Substitutions in a minibinder designed against a Collimonas DUF1488 domain-containing protein

The starting design was a helical minibinder of 91 residues, modelled with its second and third helices and the following loop lying against strands and loops of the target, a DUF1488 domain-containing protein from Collimonas.

Target sequence: MQISFPASAVHDTNSGGIVIPVVVNDKLSKCKVSRECLNNTFYAGPHPDDRLATYRGHSVEIQTAIARKLRTLENCDDLILFSADFREKR

Starting binder sequence: SERALRLIRQVIRMLRRVLKKVKNPDVAEILRLILRLVIELAKKQKNKRYKGIFNFFSMLGSGSVEIEPEVEEGIKKIAEKVNEVVKEIEQ

Here is the predicted structure of the unmutated complex.
Amino acid sequence: MQISFPASAVHDTNSGGIVIPVVVNDKLSKCKVSRECLNNTFYAGPHPDDRLATYRGHSVEIQTAIARKLRTLENCDDLILFSADFREKR
Amino acid sequence: SERALRLIRQVIRMLRRVLKKVKNPDVAEILRLILRLVIELAKKQKNKRYKGIFNFFSMLGSGSVEIEPEVEEGIKKIAEKVNEVVKEIEQ
């Protein structure tokens, strides 16, 4: 399974999360990091720009978690990450 | 098919026009990615990948991303055209 993150993320005004383009085996898809994850795991500030900046500051860790979760799923449409996805080793 | 290729070329032209208007650099980078993917698909005609492109355009045009109204309207029109491409090349 080949996974890449070829472009910038954008803020989703409906949920407050961050939507990330992902290419899985040459197919364009999207993943989301939830508002609660950015707030509770990565301590984002209250503004959408704060959540975007927080994603960018943690992008390697977040993309690694996305890739890990994508490899375990049979259907990878509209994957969403929550704080639980970063506490799995507990 | 020739009709599918004409539709794809229209999508490419519409994308280039929208790109001239977009101010958000993150949206611009995403649209450039999509433009590259559409161009590659036109050359190889790999039909399975257009559905993912349509789904991404639908999200961008749904009001869930903060973009200029004229860019959003252009994105909605492109999404409609991509859906025509999907329908043309599916049975």
């Amino acid at each position: 399974m080949q996974i890449s993150f070829p472009a910038s993320a954008v803020h989703d005004t409906n949920s407050g999360g961050i939507v990330i383009p992902v290419v899985v085996n040459d197919k364009l898809s999207k993943c989301k990091v939830s508002r609660e994850c950015l707030n509770n795991t990565f301590y984002a500030g209250p503004h959408p720009d704060d959540r975007l900046a927080t994603y960018r500051g943690h992008s390697v860790e977040i993309q690694t978690a996305i890739a890990r979760k994508l490899r375990t799923l049979e259907n990878c449409d509209d994957l969403i990450l929550f704080s639980a996805d970063f506490r799995e080793k507990r | 098919s020739e009709r599918a290729l004409r539709l794809i070329r229209q999508v490419i032209r519409m994308l280039r026009r929208v790109l001239k208007k977009v101010k958000n650099p993150d949206v611009a980078e995403i649209l450039r990615l999509i433009l590259r993917l559409v161009i590659e698909l036109a050359k190889k005609q790999k039909n399975k990948r257009y559905k993912g492109i349509f789904n991404f355009f639908s999200m961008l045009g749904s009001g869930s991303v903060e973009i200029e109204p004229e860019v959003e309207e252009g994105i909605k029109k492109i999404a409609e055209k991509v859906n025509e491409v999907v329908k043309e090349i599916e049975q």

On binder helix 2, D26, E29, I30 and L33 covered the target's P6–S8 loop and strand residues V10 and P21, while I34 and L37 rested against target L28. On helix 3, R49 met target D26 and K27, F56 lay across target P21 and L28–K30, and M59 reached target K30. The binder loop then hydrogen-bonded to target T13.

All structures were predictions, and effects on binding were computed from their interfaces rather than measured. Each candidate carried binder substitutions made in the best design up to that point, termed the parent, and was compared with it.

The first candidate carried M59F, at a helix 3 methionine that touched only target K30. It was strongly favored by the calculation and became the parent. The phenylalanine kept the K30 contact and also reached target V10, D12 and V19, although binder V65 drew away from V10. The broad, rigid ring probably covered the valines of the target's strands better than the slender methionine had.

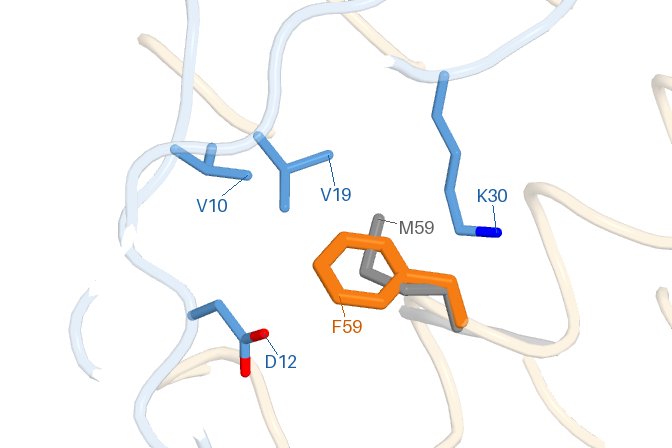
M59F beside target V10, D12, V19 and K30, with the old side chain in gray, the new one in orange and target residues in blue. Here and below, any dashes link polar atoms that lie close in one sampled model; the description keeps to bonds found in a majority of the models.

G52L added a side chain in helix 3 where glycine had only grazed target L28. The candidate ranked far worse than the parent. The leucine met target K27, and a salt bridge between binder K46 and target D26 was lost. Glycine may have left the room needed for the helix to lie close to the target.

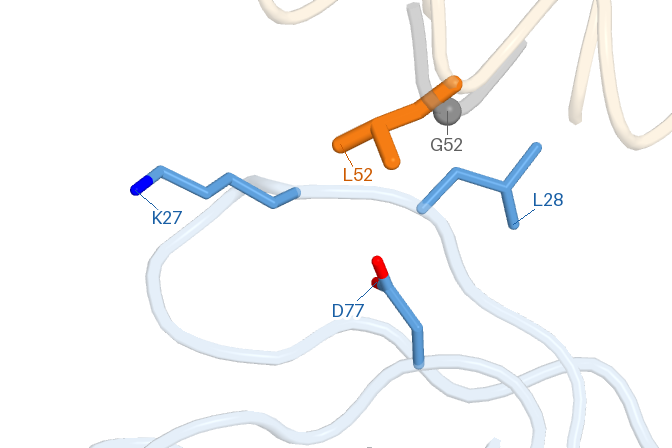
G52L with target K27, L28 and D77.

I30Y and L37Q were combined in helix 2, where I30 sat against target S8, V10 and P21, and L37 against target L28. The pair was predicted to be strongly deleterious. The tyrosine retained V10 and P21 and the glutamine still touched L28, but target S8 lost both its contact with position 30 and its hydrogen bonds to binder D26 and E29. Disruption around that serine was a plausible cause, although the effects of the substitutions could not be separated.

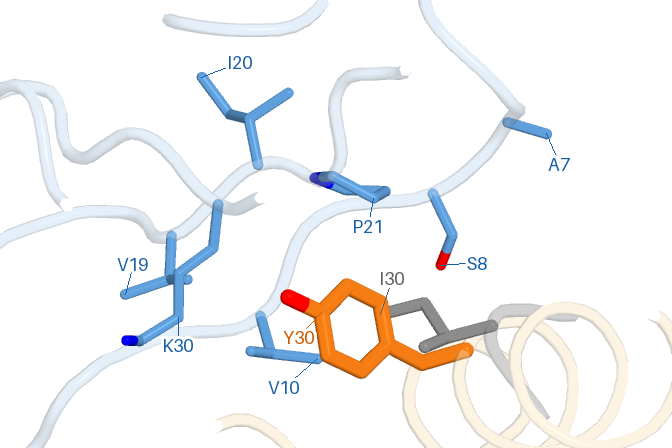
I30Y among target residues including S8, V10 and P21.

The same isoleucine and leucine, facing the target's S8–V10–P21 patch and L28 respectively, were next replaced through I30F and L37K. This candidate ranked far worse. The phenylalanine extended its contacts to target V19 and I20, and the lysine hydrogen-bonded to the backbone of target D26. However, binder D26 parted from target S8 and binder E29 from target A7, suggesting that the added contacts came at the cost of a poorer fit to the target loop.

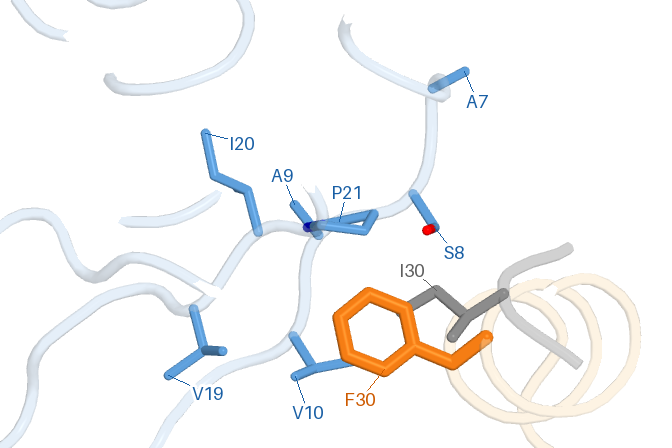
I30F with nearby target residues, including S8, V10, V19, I20 and P21.

E29D shortened an acidic side chain in helix 2 that touched target A7 and S8 and hydrogen-bonded to both the backbone and the side chain of S8. It was predicted to be beneficial and was carried forward with M59F. The aspartate made the same contacts, so these did not explain the gain. One possibility was that the shorter side chain gave up less flexibility in forming them.

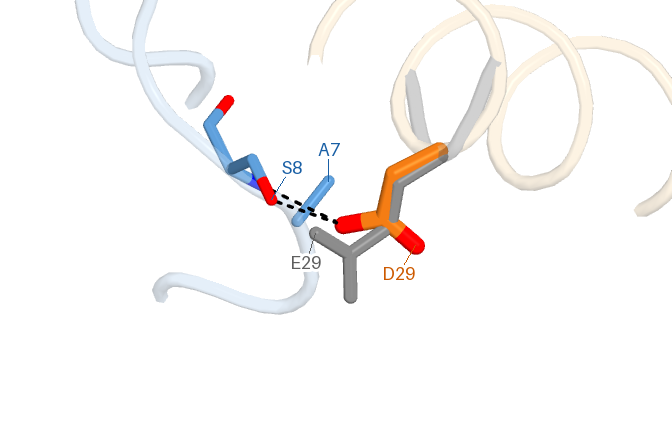
E29D next to target A7 and S8.

S64T and V65A altered the binder loop, where S64 hydrogen-bonded to target T13 through its backbone and also to target N14, and V65 lightly brushed target V10, H11 and T13. The calculation strongly disfavored the pair. The threonine preserved the bonds to T13 but touched N14 without a hydrogen bond, and the alanine no longer reached V10. Either loss, or a change in the loop's preferred shape, could have been responsible.

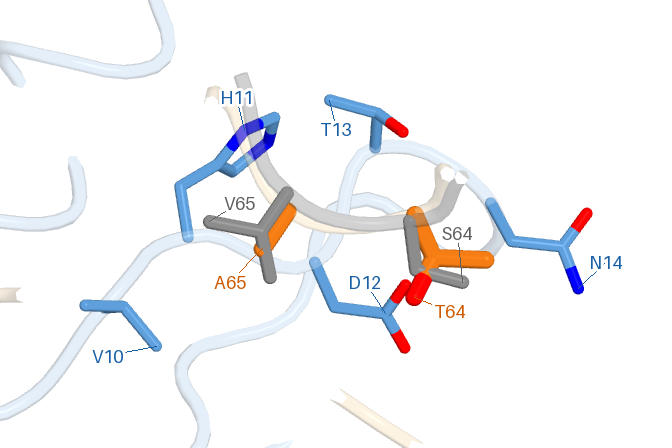
S64T and V65A along target V10 to N14.

Another candidate combined I34D, at a helix 2 residue in contact with target L28, and G63N, at a loop glycine whose backbone hydrogen-bonded to target T13. It ranked far worse. The binder could not be placed reliably on the target, so no new contacts could be assigned. Burying a charge at a nonpolar site and restricting a glycine backbone were both possible explanations.

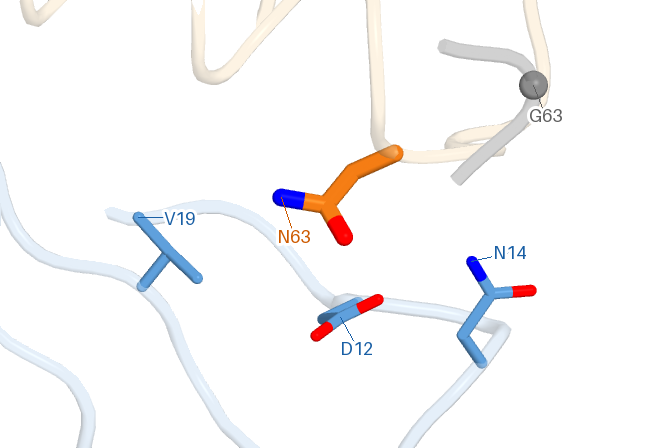
G63N, with the variant laid onto the parent's pose, near target D12, N14 and V19.

I30F was then paired with L33T, changing the isoleucine on target S8, V10 and P21 and the leucine on target P6 and A7. The combination was predicted to be strongly deleterious. The ring added target A9, but the threonine touched only P6, while binder D26 lost target S8 and binder D29 lost target A7. Helix 2 appeared to sit less closely against this target loop.

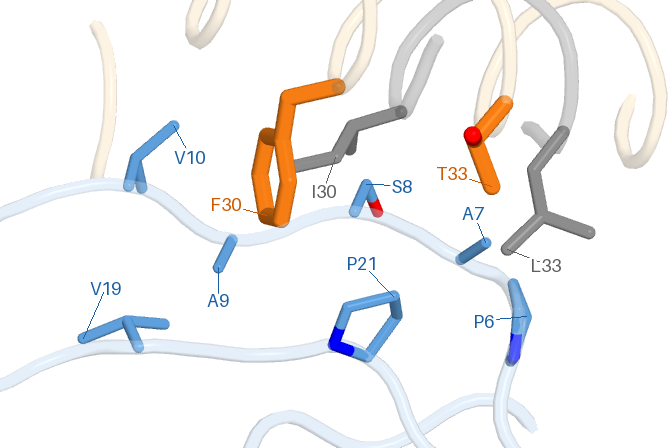
I30F and L33T with target P6 to V10, V19 and P21.

E2R reversed a charge in helix 1, at a position with no persistent target contact. It was predicted to be neutral and was not retained. The arginine likewise stayed clear of the target, which probably accounted for the lack of effect.

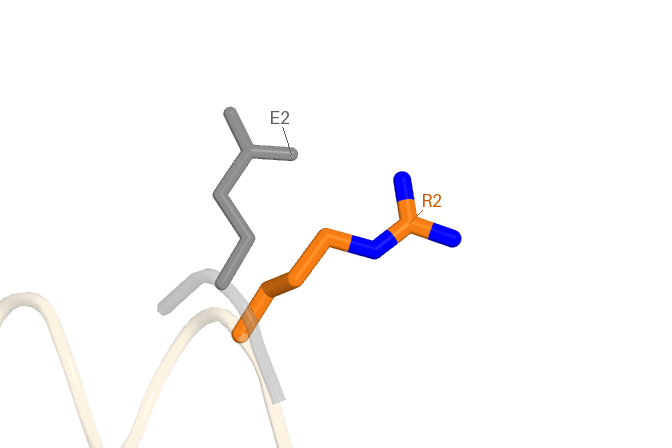
E2R, with no target residue close enough to be drawn.

I30F was also examined alone, again replacing the isoleucine that met target S8, V10 and P21. It ranked far worse, showing that this substitution was sufficient for a large predicted penalty. The ring gained target A9, but the hydrogen bond from binder D26 to target S8 disappeared, as did the contacts of binder I34 with target L28 and binder R49 with the target N25 backbone. Losses so widely spread suggested that the ring shifted the binder's seating.

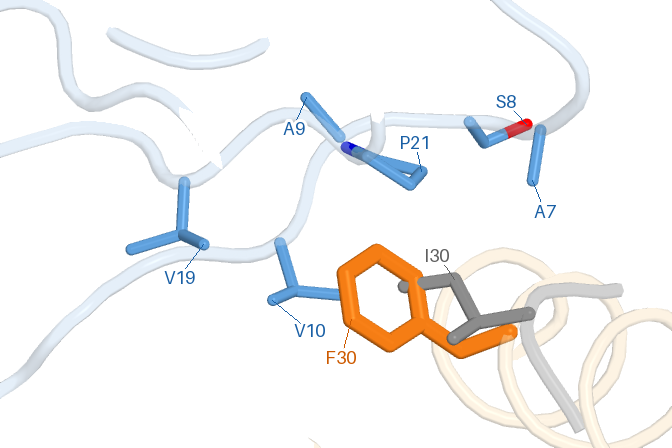
I30F with target A7 to V10, V19 and P21.

I30W put a still larger ring in place of the same isoleucine on target S8, V10 and P21. It was disfavored by the calculation, though less severely than I30F. The tryptophan lay against target V10, V19 and P21 and hydrogen-bonded to the S8 backbone, while binder I34 and L37 lost target L28 and binder R49 lost its bond to target N25. The penalty thus did not simply follow size. Aromatic rings seemed to fit this site poorly, with tryptophan's hydrogen bond perhaps compensating in part.

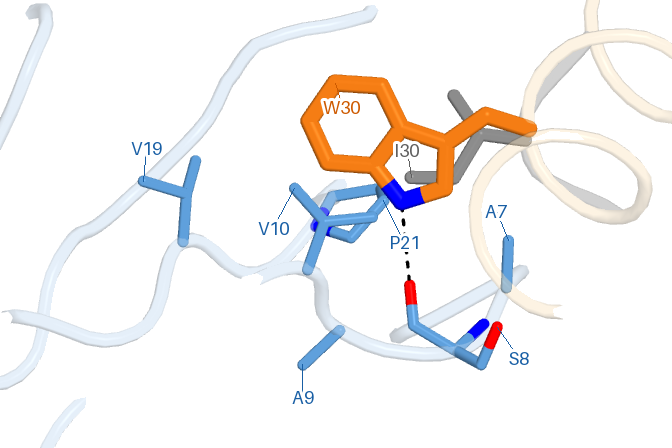
I30W with target A7 to V10, V19 and P21.

L37F enlarged a helix 2 leucine that rested on target L28. The candidate ranked about level with the parent, which was kept. The phenylalanine contacted target V23, K27 and L28, and binder L33 gained a contact with L28 as binder I34 lost one. The site apparently had room for a ring, but the rearranged packing brought no predicted advantage.

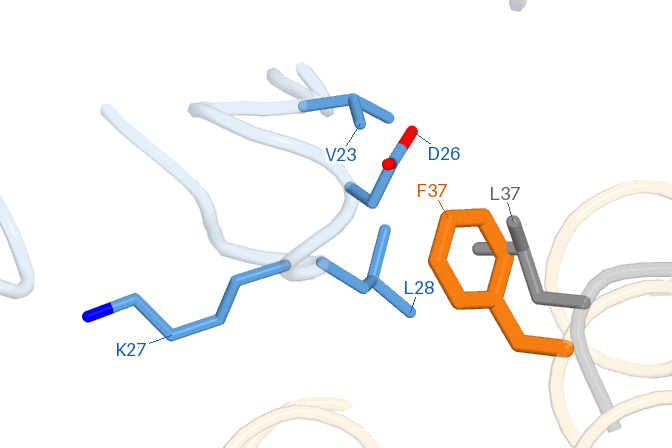
L37F beside target V23, D26, K27 and L28.

E40K and R49Y were introduced together. E40 in helix 2 had no stable target contact, whereas R49 in helix 3 touched target K27 and hydrogen-bonded to the backbone of target N25. The pair was favored by the calculation, and both joined M59F and E29D in the parent. The lysine formed a salt bridge with target D26, the tyrosine lay against target D26 and K27 without the bond to N25, and binder I53 came into contact with target L28. Exchanging a negative charge for a positive one near the target aspartate may have helped, as may the ring's packing, but neither substitution was tested alone.

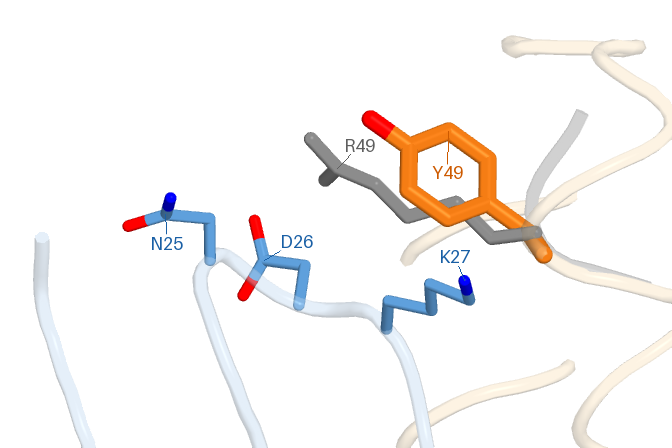
R49Y against target N25, D26 and K27.

N47A removed an amide from a helix 3 position that did not engage the target. It was predicted to be neutral and was not adopted. The alanine made no lasting contact either, and its general preference for helices produced no evident benefit.

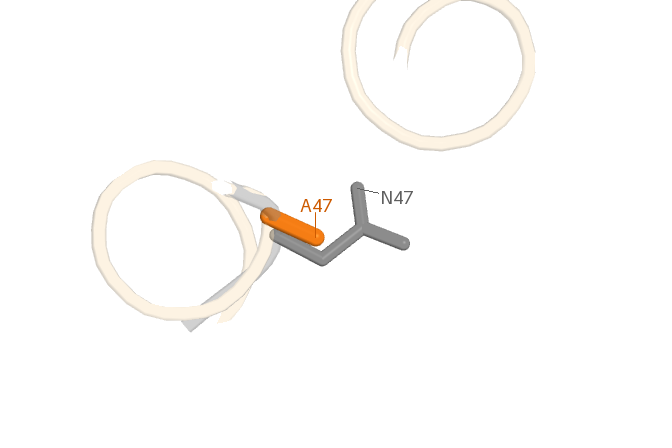
N47A, with no target residue within drawing range.

R36W replaced a helix 2 arginine in marginal contact with target P6. The ranking was essentially unchanged, and the arginine was kept. Despite its size, the tryptophan found no consistent partner on the target, suggesting that this position lay at the margin of the interface.

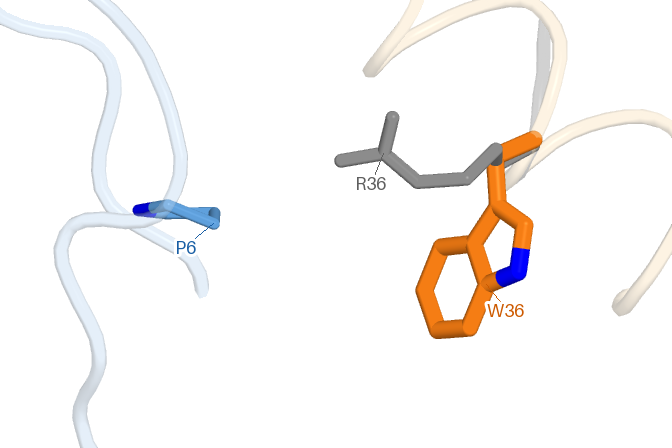
R36W near target P6.

I34L changed the branching of a helix 2 side chain that lay against target L28. The calculation neither favored nor disfavored it, and the parent stood. The leucine only skimmed L28, and binder L33, I53 and F56 lost contacts with target V23, L28 and S29, respectively. The contacts did not explain why these losses carried no clear cost.

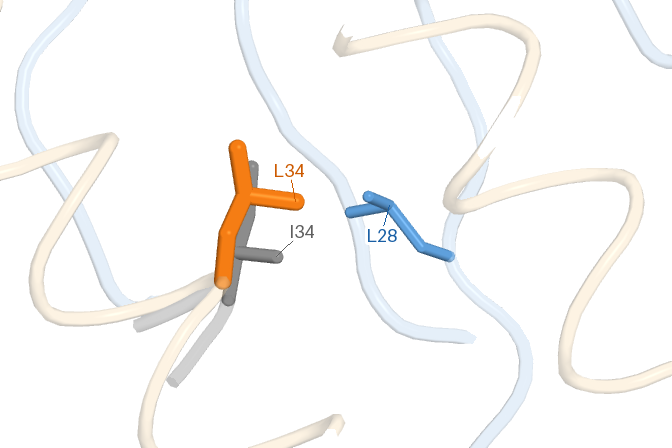
I34L beside target L28.

E88V exchanged a charged residue for a nonpolar one in helix 4, away from the interface. It was predicted to be neutral and was not carried forward. Like the glutamate, the valine made no sustained contact with the target, the likely reason that it mattered little.

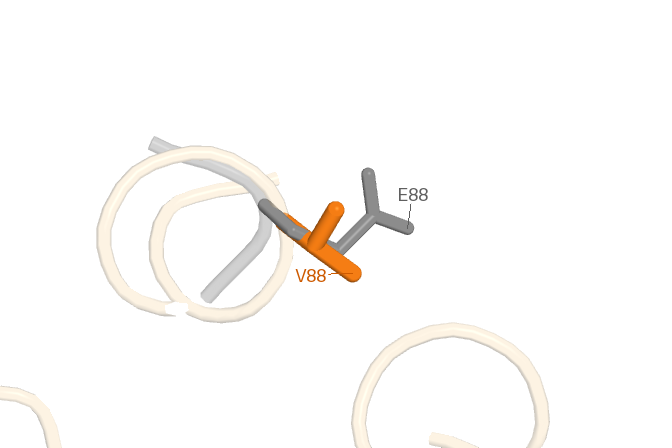
E88V, with no target residue near enough to be shown.

The best design overall carried E29D, E40K, R49Y and M59F. It ranked far better than the starting design, and its interface was predicted with confidence.

Final binder sequence: SERALRLIRQVIRMLRRVLKKVKNPDVADILRLILRLVIKLAKKQKNKYYKGIFNFFSFLGSGSVEIEPEVEEGIKKIAEKVNEVVKEIEQ

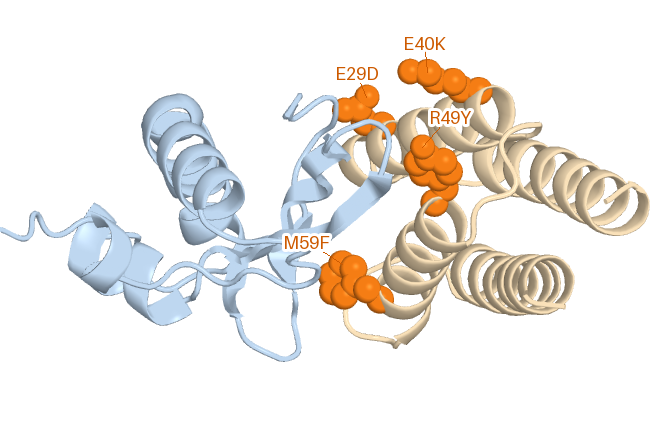
The final complex, with the target in pale blue, the binder in pale orange and the side chains that differ from the start as orange spheres.

Taken together, the predictions favored a binder that covered target V10, V19, P21 and L28 with well-fitted nonpolar side chains and placed polar partners on the surrounding loops. The clearest preferences were for phenylalanine over methionine at binder position 59 and for isoleucine over aromatic residues at position 30. Binder L33, I34, L37, I53 and F56 completed the nonpolar face, with leucine tolerated at 34 and phenylalanine at 37. At its edges, the favored arrangement had binder aspartates 26 and 29 bonded to target S8, binder K40 and Y49 together at target D26 and K27, and the backbone of binder G63 and S64 bonded to target T13.

The predictions argued against a bulky residue at binder G52, rings at position 30 and changes that broke the hydrogen bonds to target S8. Polar replacements at binder positions 33, 34 and 37 and alterations of the 63–65 loop were also disfavored, though only ever as part of paired substitutions. Changes outside the interface offered no predicted gain, and extra contacts at one position did not help when the fit to the target's loops suffered.